# Mutating a minibinder against 4-oxalocrotonate tautomerase

The target is 4-oxalocrotonate tautomerase from Pseudomonadota.

Target sequence: MPLTITFTEGTLPEGSEKKAVTEMTNTMLKWHGLTGNQVMTSNITAMIQSLPKSQTYSGGEEVSAIWVEWKTPSFAFNNRELQQGYFKEATEIMFEMAAGKVPRNNIYINVVHAVDGAWNFEGEAMSNEEIGNAISNA

Starting minibinder: SSADARAFARFLRKNGFPSPEAFLERLAKKAPLVETPVQIEAAISFMFPSSTEEEKRGVLAFWEEWKRRNQ

Modelled complex:
Amino acid sequence: MPLTITFTEGTLPEGSEKKAVTEMTNTMLKWHGLTGNQVMTSNITAMIQSLPKSQTYSGGEEVSAIWVEWKTPSFAFNNRELQQGYFKEATEIMFEMAAGKVPRNNIYINVVHAVDGAWNFEGEAMSNEEIGNAISNA
Amino acid sequence: SSADARAFARFLRKNGFPSPEAFLERLAKKAPLVETPVQIEAAISFMFPSSTEEEKRGVLAFWEEWKRRNQ
Repeated sequence: MPLTITFTEGTLPEGSEKKAVTEMTNTMLKWHGLTGNQVMTSNITAMIQSLPKSQTYSGGEEVSAIWVEWKTPSFAFNNRELQQGYFKEATEIMFEMAAGKVPRNNIYINVVHAVDGAWNFEGEAMSNEEIGNAISNA
Repeated sequence: SSADARAFARFLRKNGFPSPEAFLERLAKKAPLVETPVQIEAAISFMFPSSTEEEKRGVLAFWEEWKRRNQ
């Protein structure tokens, strides 16, 4: 389940990329009650990237900001209290790591759901039910 | 509530659990660190994505009562 973190150059400390990915991963597992599930942990993948200041925008103007995006099956991030709790905690994690270089209003978080059957596991397309069985039986 | 108890019984049958203890054993293996209602509901959504809202409510009610009795 890919996590993508994109940030304007200079907003996260150089060398903090692993910490950012690790904290976002652990917080996602925690909010889903899946901390310690080995199958789920290995299925969280991540990419993190820095963009030049000339390539990040809000309202058509250059901005220093952080974007966090998850792509998941529709059974993840599907509870309102979970969404509110994770997005708040994830915002605070990025805000603290930015150490005053990015206001909370410039930390953008979203989730994109794949339709049922449009997800792979171990090289095979799986339904939500098949993925759930792999997680609950492993 | 009796509706919650019936929904939990349906959840157990639907997912092939012979007893509440069998479910608790699976939960302890696959989600060993759940502590909150939000966490249990999310873990059930992941592990049993065909569960209805009524079934998840039944699971939550059982889990909260079990936690209360065993704390």

All structures and effects described here come from a computational model and are plausible predictions that no experiment has verified.

## Step 1: Lys30 to Met and Ser50 to Asp

Mutating the binder's Lys30 to Met and Ser50 to Asp is predicted to be tolerated, with little net change, and the starting design remains the parent. In helix 2, Met30 keeps the backbone hydrogen bond to the target's Asn37 but loses lysine's bonds to the target backbone at Asn137 and Ala138. Loop residue Ser50 only grazes the target's Glu129, and Asp brings a like charge near it. Neither apparent drawback shows in the outcome.

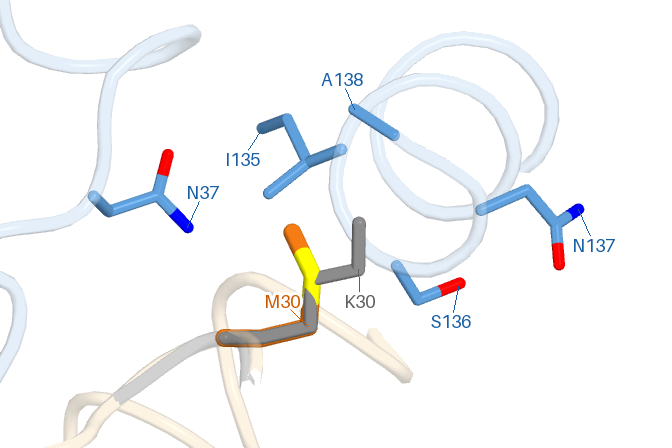
Lys30 to Met, with the old side chain gray, the new one orange, and target residues including Asn37 and Ser136 blue. These views use one predicted model apiece and draw its polar contacts as dashes; some don't hold up in repeat predictions, and the text doesn't count them.

## Step 2: Gln39 to Tyr and Phe46 to Ile

Gln39 to Tyr together with Phe46 to Ile is predicted to impair binding severely. In the parent's helix 3, Gln39 hydrogen-bonds to the backbone of the target's Lys30, while Phe46 nestles among the target's Met1, His32, Leu34, Met40, Phe75, Ala76 and Ile135. The mutant has no reliable modelled placement, so losing either the polar bond or the aromatic fit could be responsible.

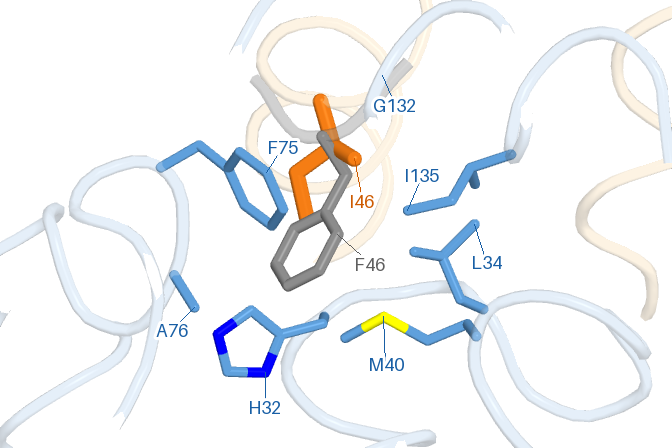
Phe46 to Ile among the target's His32, Leu34, Met40 and Phe75.

## Step 3: Ala31 to Trp and Val38 to Tyr

With Ala31 changed to Trp and Val38 to Tyr, the design is predicted to bind much worse. The parent's Ala31, in a loop, just brushes the target's Gly33 and Leu34, and Val38 in helix 3 rests against the target's Trp31, Glu81 and Leu82. Either large ring may crowd the interface, but the model cannot dock this variant with confidence.

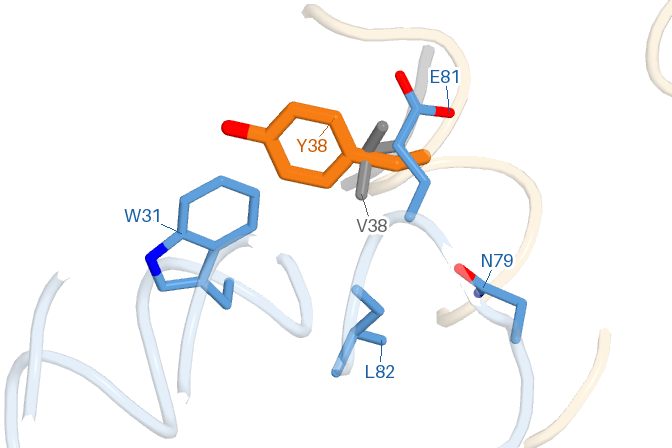
Val38 to Tyr beside the target's Trp31, Glu81 and Leu82.

## Step 4: Lys30 to His

Lys30 to His is predicted to improve binding, and this design becomes the parent. The backbone bond to the target's Asn37 stays, while the side chain's hydrogen bonds move from the target backbone at Asn137 and Ala138 to that at Ile135 and Ser136. A compact, fairly rigid imidazole may suit this helix end better than a flexible lysine. The gain comes even though the binder's Phe48 loses touch with Ser136.

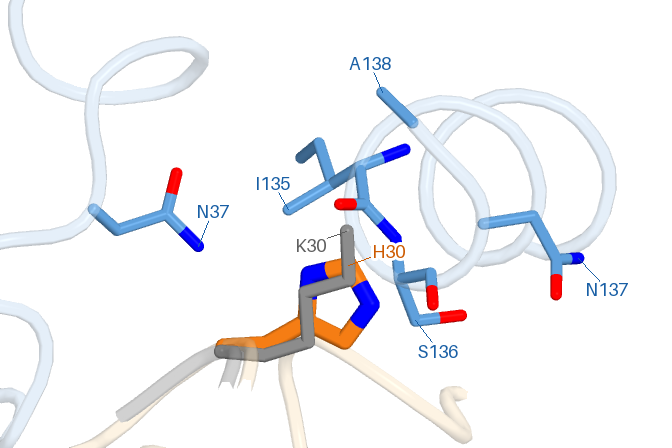
Lys30 to His next to the target's Asn37, Ile135 and Ser136.

## Step 5: Glu41 to Asp and Ala42 to Gly

Shortening two helix 3 residues, Glu41 to Asp and Ala42 to Gly, is predicted to be advantageous, and both mutations are carried forward. Asp41 keeps the hydrogen bond to the target's Asn79 and also packs against it. Ala42 leans on the target's His32, whereas Gly42 only skims His32 and Leu82. Smaller residues may let the helix settle more comfortably, though their separate contributions are unknown.

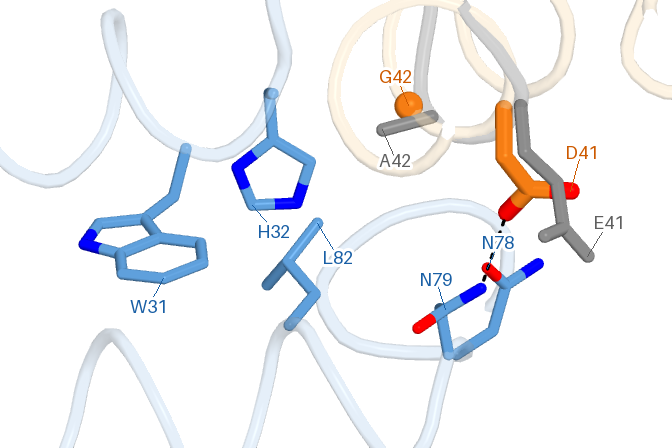
Glu41 to Asp and Ala42 to Gly near the target's His32, Asn79 and Leu82.

## Step 6: Gln39 to Leu

On its own, Gln39 to Leu is predicted to be highly damaging. Glutamine lies against the target's Gly33 and bonds to the backbone of the target's Lys30. Leucine is similar in size, but its side chain cannot form hydrogen bonds. No dependable complex emerges, which suggests that the amide helps anchor helix 3.

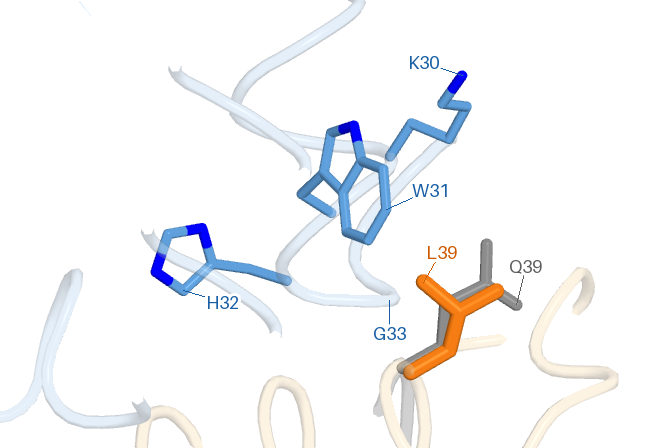
Gln39 to Leu by the target's Lys30, Trp31, His32 and Gly33.

## Step 7: His30 to Gln and Asp41 to Glu

Combining His30 to Gln with Asp41 to Glu gives a design that underperforms in silico. Gln30 bonds to the target's Asn37 and the backbone of Ala138, giving up histidine's bonds to Ile135 and Ser136. The binder's Arg26 also loses a bond to the Ser136 backbone. Glu41 contacts the target's Asn79 much as Asp does, so the visible changes centre on position 30, although either mutation could contribute.

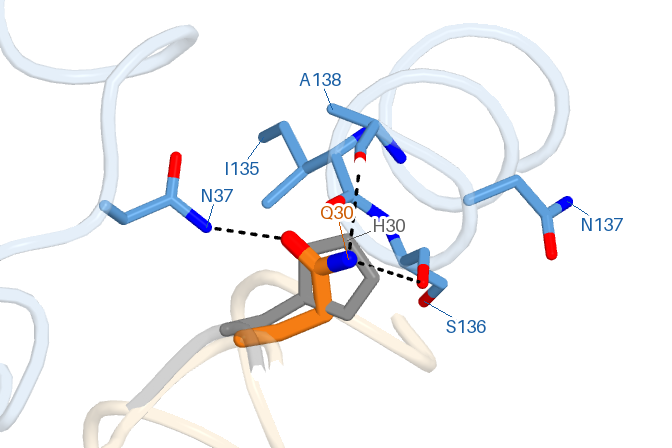
His30 to Gln near the target's Asn37, Ile135, Ser136 and Ala138.

## Step 8: Ser45 to Thr and Met47 to Phe

Ser45 to Thr and Met47 to Phe, both in helix 3, are together predicted to impair binding strongly. Thr45 presses on the target's Phe75, which serine hardly reaches, and Phe47 spreads over the target's Leu34, Ile135 and Ser136. However, the binder's backbone at 47 and its Arg26 both lose hydrogen bonds to Ser136. The extra bulk may displace these polar contacts.

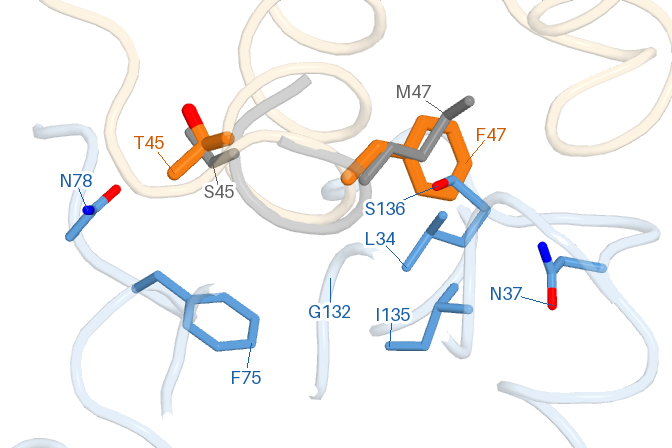
Ser45 to Thr and Met47 to Phe with the target's Leu34, Phe75, Ile135 and Ser136.

## Step 9: Phe46 to Val and Met47 to Ser

A variant carrying Phe46 to Val and Met47 to Ser is predicted to bind far worse. Val46 stays in the target's pocket and touches Ile135, but no longer reaches Met1 or Ala76. Ser47 loses the backbone bond to the target's Ser136, and the binder's His30 lets go of Asn37 and Ser136. An underfilled pocket and a loosened helix 2 are both plausible causes.

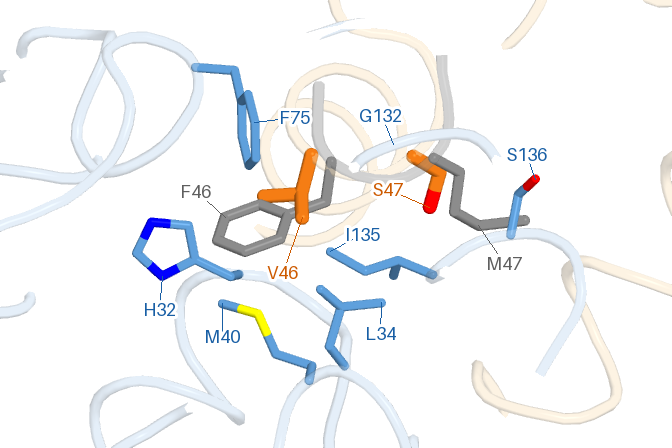
Phe46 to Val and Met47 to Ser facing the target's Leu34, Met40, Phe75 and Ser136.

## Step 10: Gln39 to Arg and Phe46 to Trp

The pairing of Gln39 to Arg with Phe46 to Trp underperforms badly in silico. Trp46 keeps phenylalanine's contacts and extends to the target's Pro73, Ile131 and Ile135. Arg39, however, loses the bond to the backbone of the target's Lys30 and puts a positive charge near that lysine. The binder's Arg26 and His30 lose bonds too. Broader packing does not rescue the pair, and tryptophan's own effect is unresolved.

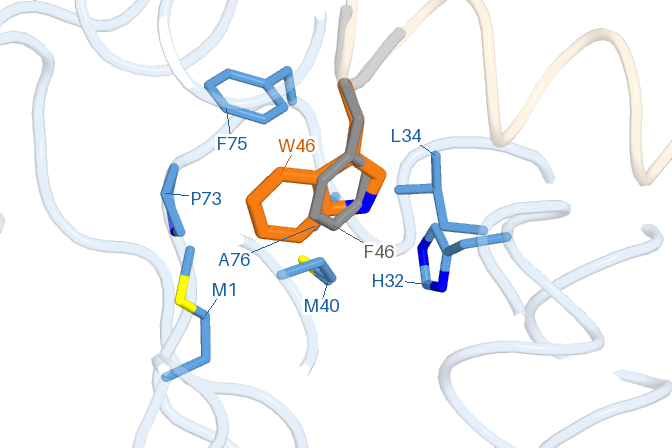
Phe46 to Trp surrounded by the target's Met1, His32, Met40, Pro73 and Phe75.

## Step 11: Asp41 to Asn and Pro49 to Val

Changing Asp41 to Asn and Pro49 to Val is predicted to be very damaging. The parent's Pro49, in the loop after helix 3, sits against the target's Phe75, Asn128 and Gly132. Valine lacks the ring that restrains the backbone there, while Asn41 removes a charge beside the target's Asn79. The modelled complex is too uncertain to show which matters.

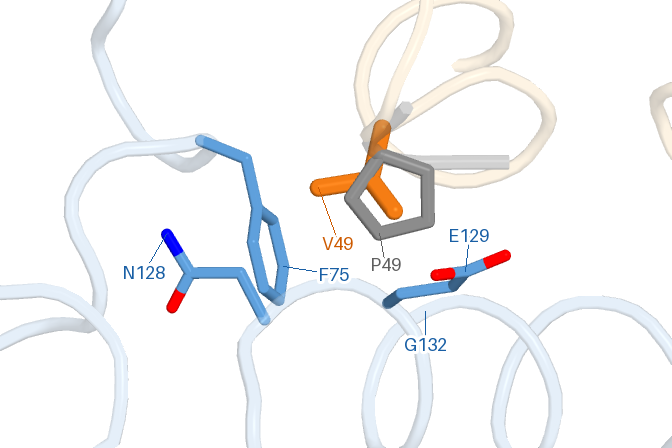
Pro49 to Val near the target's Phe75, Asn128 and Gly132.

## Step 12: Gln39 to Phe

The single mutation Gln39 to Phe is predicted to make binding much worse. The ring packs against the target's Lys30 and Trp31, but the hydrogen bond to the Lys30 backbone and the Gly33 contact disappear. New contacts from the binder's Ala43 to Gly33 and Ser45 to Asn78 do not compensate. As with Tyr, Leu and Arg, the likely problem is losing an amide of the right reach.

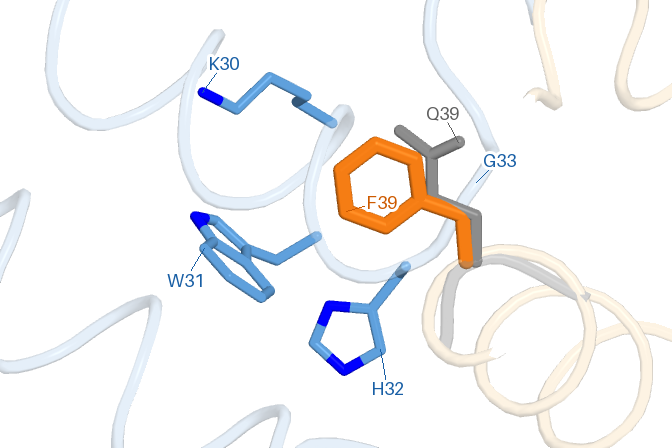
Gln39 to Phe alongside the target's Lys30, Trp31 and Gly33.

## Step 13: Phe46 to Leu and Pro49 to Glu

Phe46 to Leu plus Pro49 to Glu is predicted to impair binding sharply. Leu46 retains most pocket contacts and touches the target's Ile135, but misses Met1. Glu49 trades the target's Gly132 for Glu129, placing two acidic residues together. Poorer pocket filling, a looser loop or charge repulsion could each play a part.

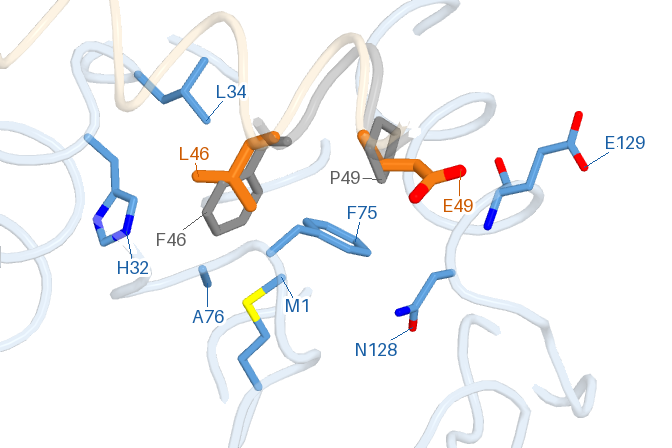
Phe46 to Leu and Pro49 to Glu with the target's Met1, Phe75, Asn128 and Glu129.

## Step 14: Ser50 to Tyr

Replacing Ser50 with Tyr yields a design that underperforms the parent in silico. Tyrosine reaches much farther than serine, packing against the target's Glu129 and hydrogen-bonding to Asp116. Meanwhile the binder's Arg26 loses its bond to the target's Ser136 backbone. Accommodating the ring may shift the binder, but the contacts give no firm explanation.

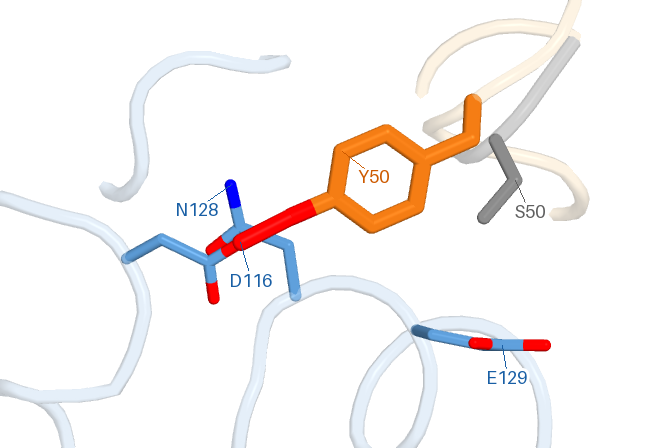
Ser50 to Tyr by the target's Asp116, Asn128 and Glu129.

## Step 15: Arg26 to Lys and Leu33 to Asn

With Arg26 changed to Lys and Leu33 to Asn, the design outperforms in silico and becomes the parent. Lys26 in helix 2 keeps the bond to the target's Ser136 backbone but drops the one to Asn137, and the binder's Met47 stops packing against Ser136. In the loop, Asn33 replaces leucine's packing on the target's Thr35 with a hydrogen bond to its backbone. That polar match may help, but neither mutation is tested alone.

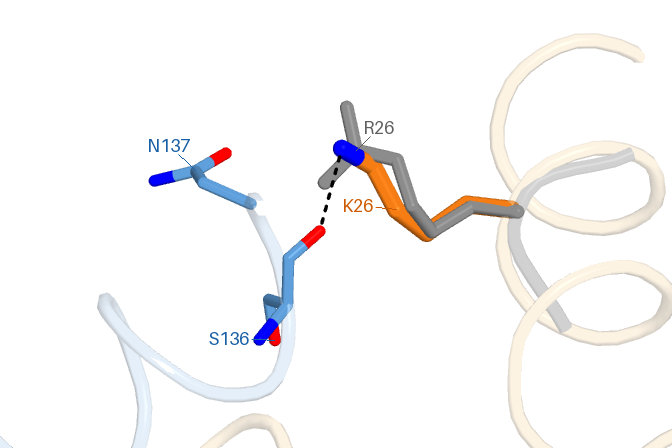
Arg26 to Lys beside the target's Ser136 and Asn137.

## Step 16: His30 to Gln

His30 to Gln, this time alone, is predicted to bind worse than the parent. Gln30 adds a bond to the target's Asn37 but again forfeits those to the Ile135 and Ser136 backbone, and the binder's Lys29 loses its bond to the target's Ala138 backbone. This supports the inference that histidine's geometry matters here, beyond simply being polar.

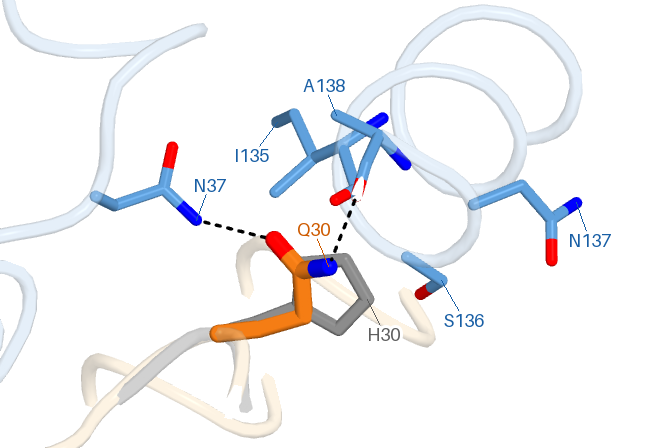
His30 to Gln with the target's Asn37, Ile135 and Ser136.

## Step 17: Asp41 to Glu and Gly42 to Lys

Asp41 to Glu with Gly42 to Lys is predicted to be severely damaging, and the parent is kept. The model finds no convincing binding arrangement. Glu41 is compatible with a docked complex in earlier designs, so suspicion falls on Lys42, whose long, charged side chain may not fit beside the target's His32 and Leu82.

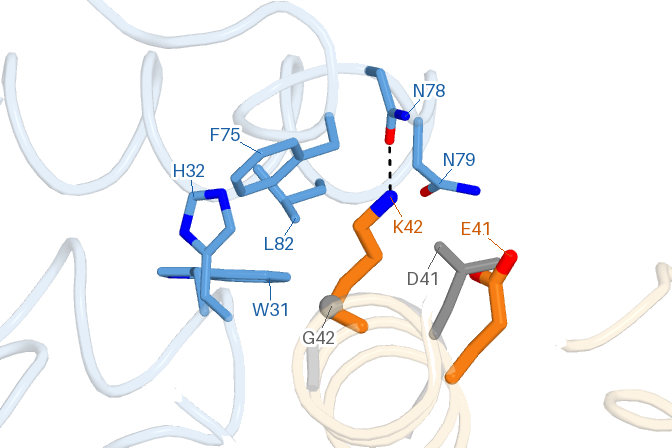
Asp41 to Glu and Gly42 to Lys near the target's His32, Asn79 and Leu82.

## The resulting design

The best design comes from step 15 and carries Arg26 to Lys, Lys30 to His, Leu33 to Asn, Glu41 to Asp and Ala42 to Gly. It is predicted to bind far better than the starting minibinder, with a confidently modelled interface.

Final sequence: SSADARAFARFLRKNGFPSPEAFLEKLAKHAPNVETPVQIDGAISFMFPSSTEEEKRGVLAFWEEWKRRNQ

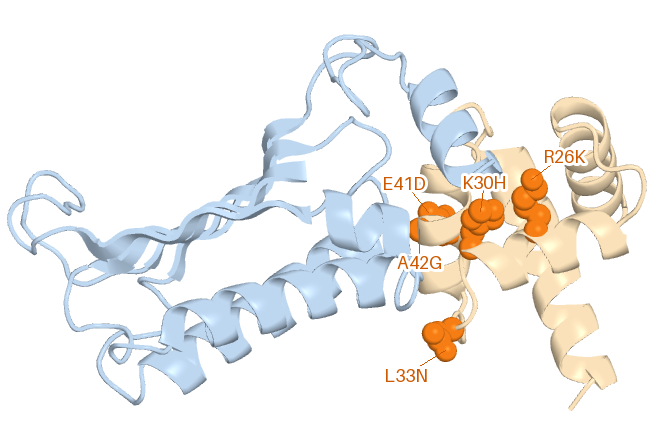
The whole final complex, with the target pale blue, the binder pale orange and side chains that differ from the start as orange spheres.

## What this target wants from a binder

The predictions favor a hydrophobic anchor surrounded by well-placed hydrogen bonds, many to the target's backbone. In helix 3, they favor keeping Gln39 for its bond to the target's Lys30, and Phe46 in the pocket lined by the target's Met1, His32, Leu34, Met40 and Phe75. The binder's Val38, Met47 and Pro49 also appear worth keeping, though they, like Phe46, are only changed in pairs. Ala43, never mutated, adds a backbone-to-backbone bond with the target's His32.

Along helix 2 and the following loop, the model prefers His30 against the target's Ile135 and Ser136, and the combination of Lys26 and Asn33 bonding to the target backbone at Ser136 and Thr35. Near the target's Asn79 and His32, it prefers the short pair Asp41 and Gly42.

The predictions argue against hydrophobic replacements for Gln39, against Gln at 30 and Tyr at 50, and, less directly, against bulk at 31, 38, 42 and 47. Added packing repeatedly fails to pay when existing hydrogen bonds are lost along with it.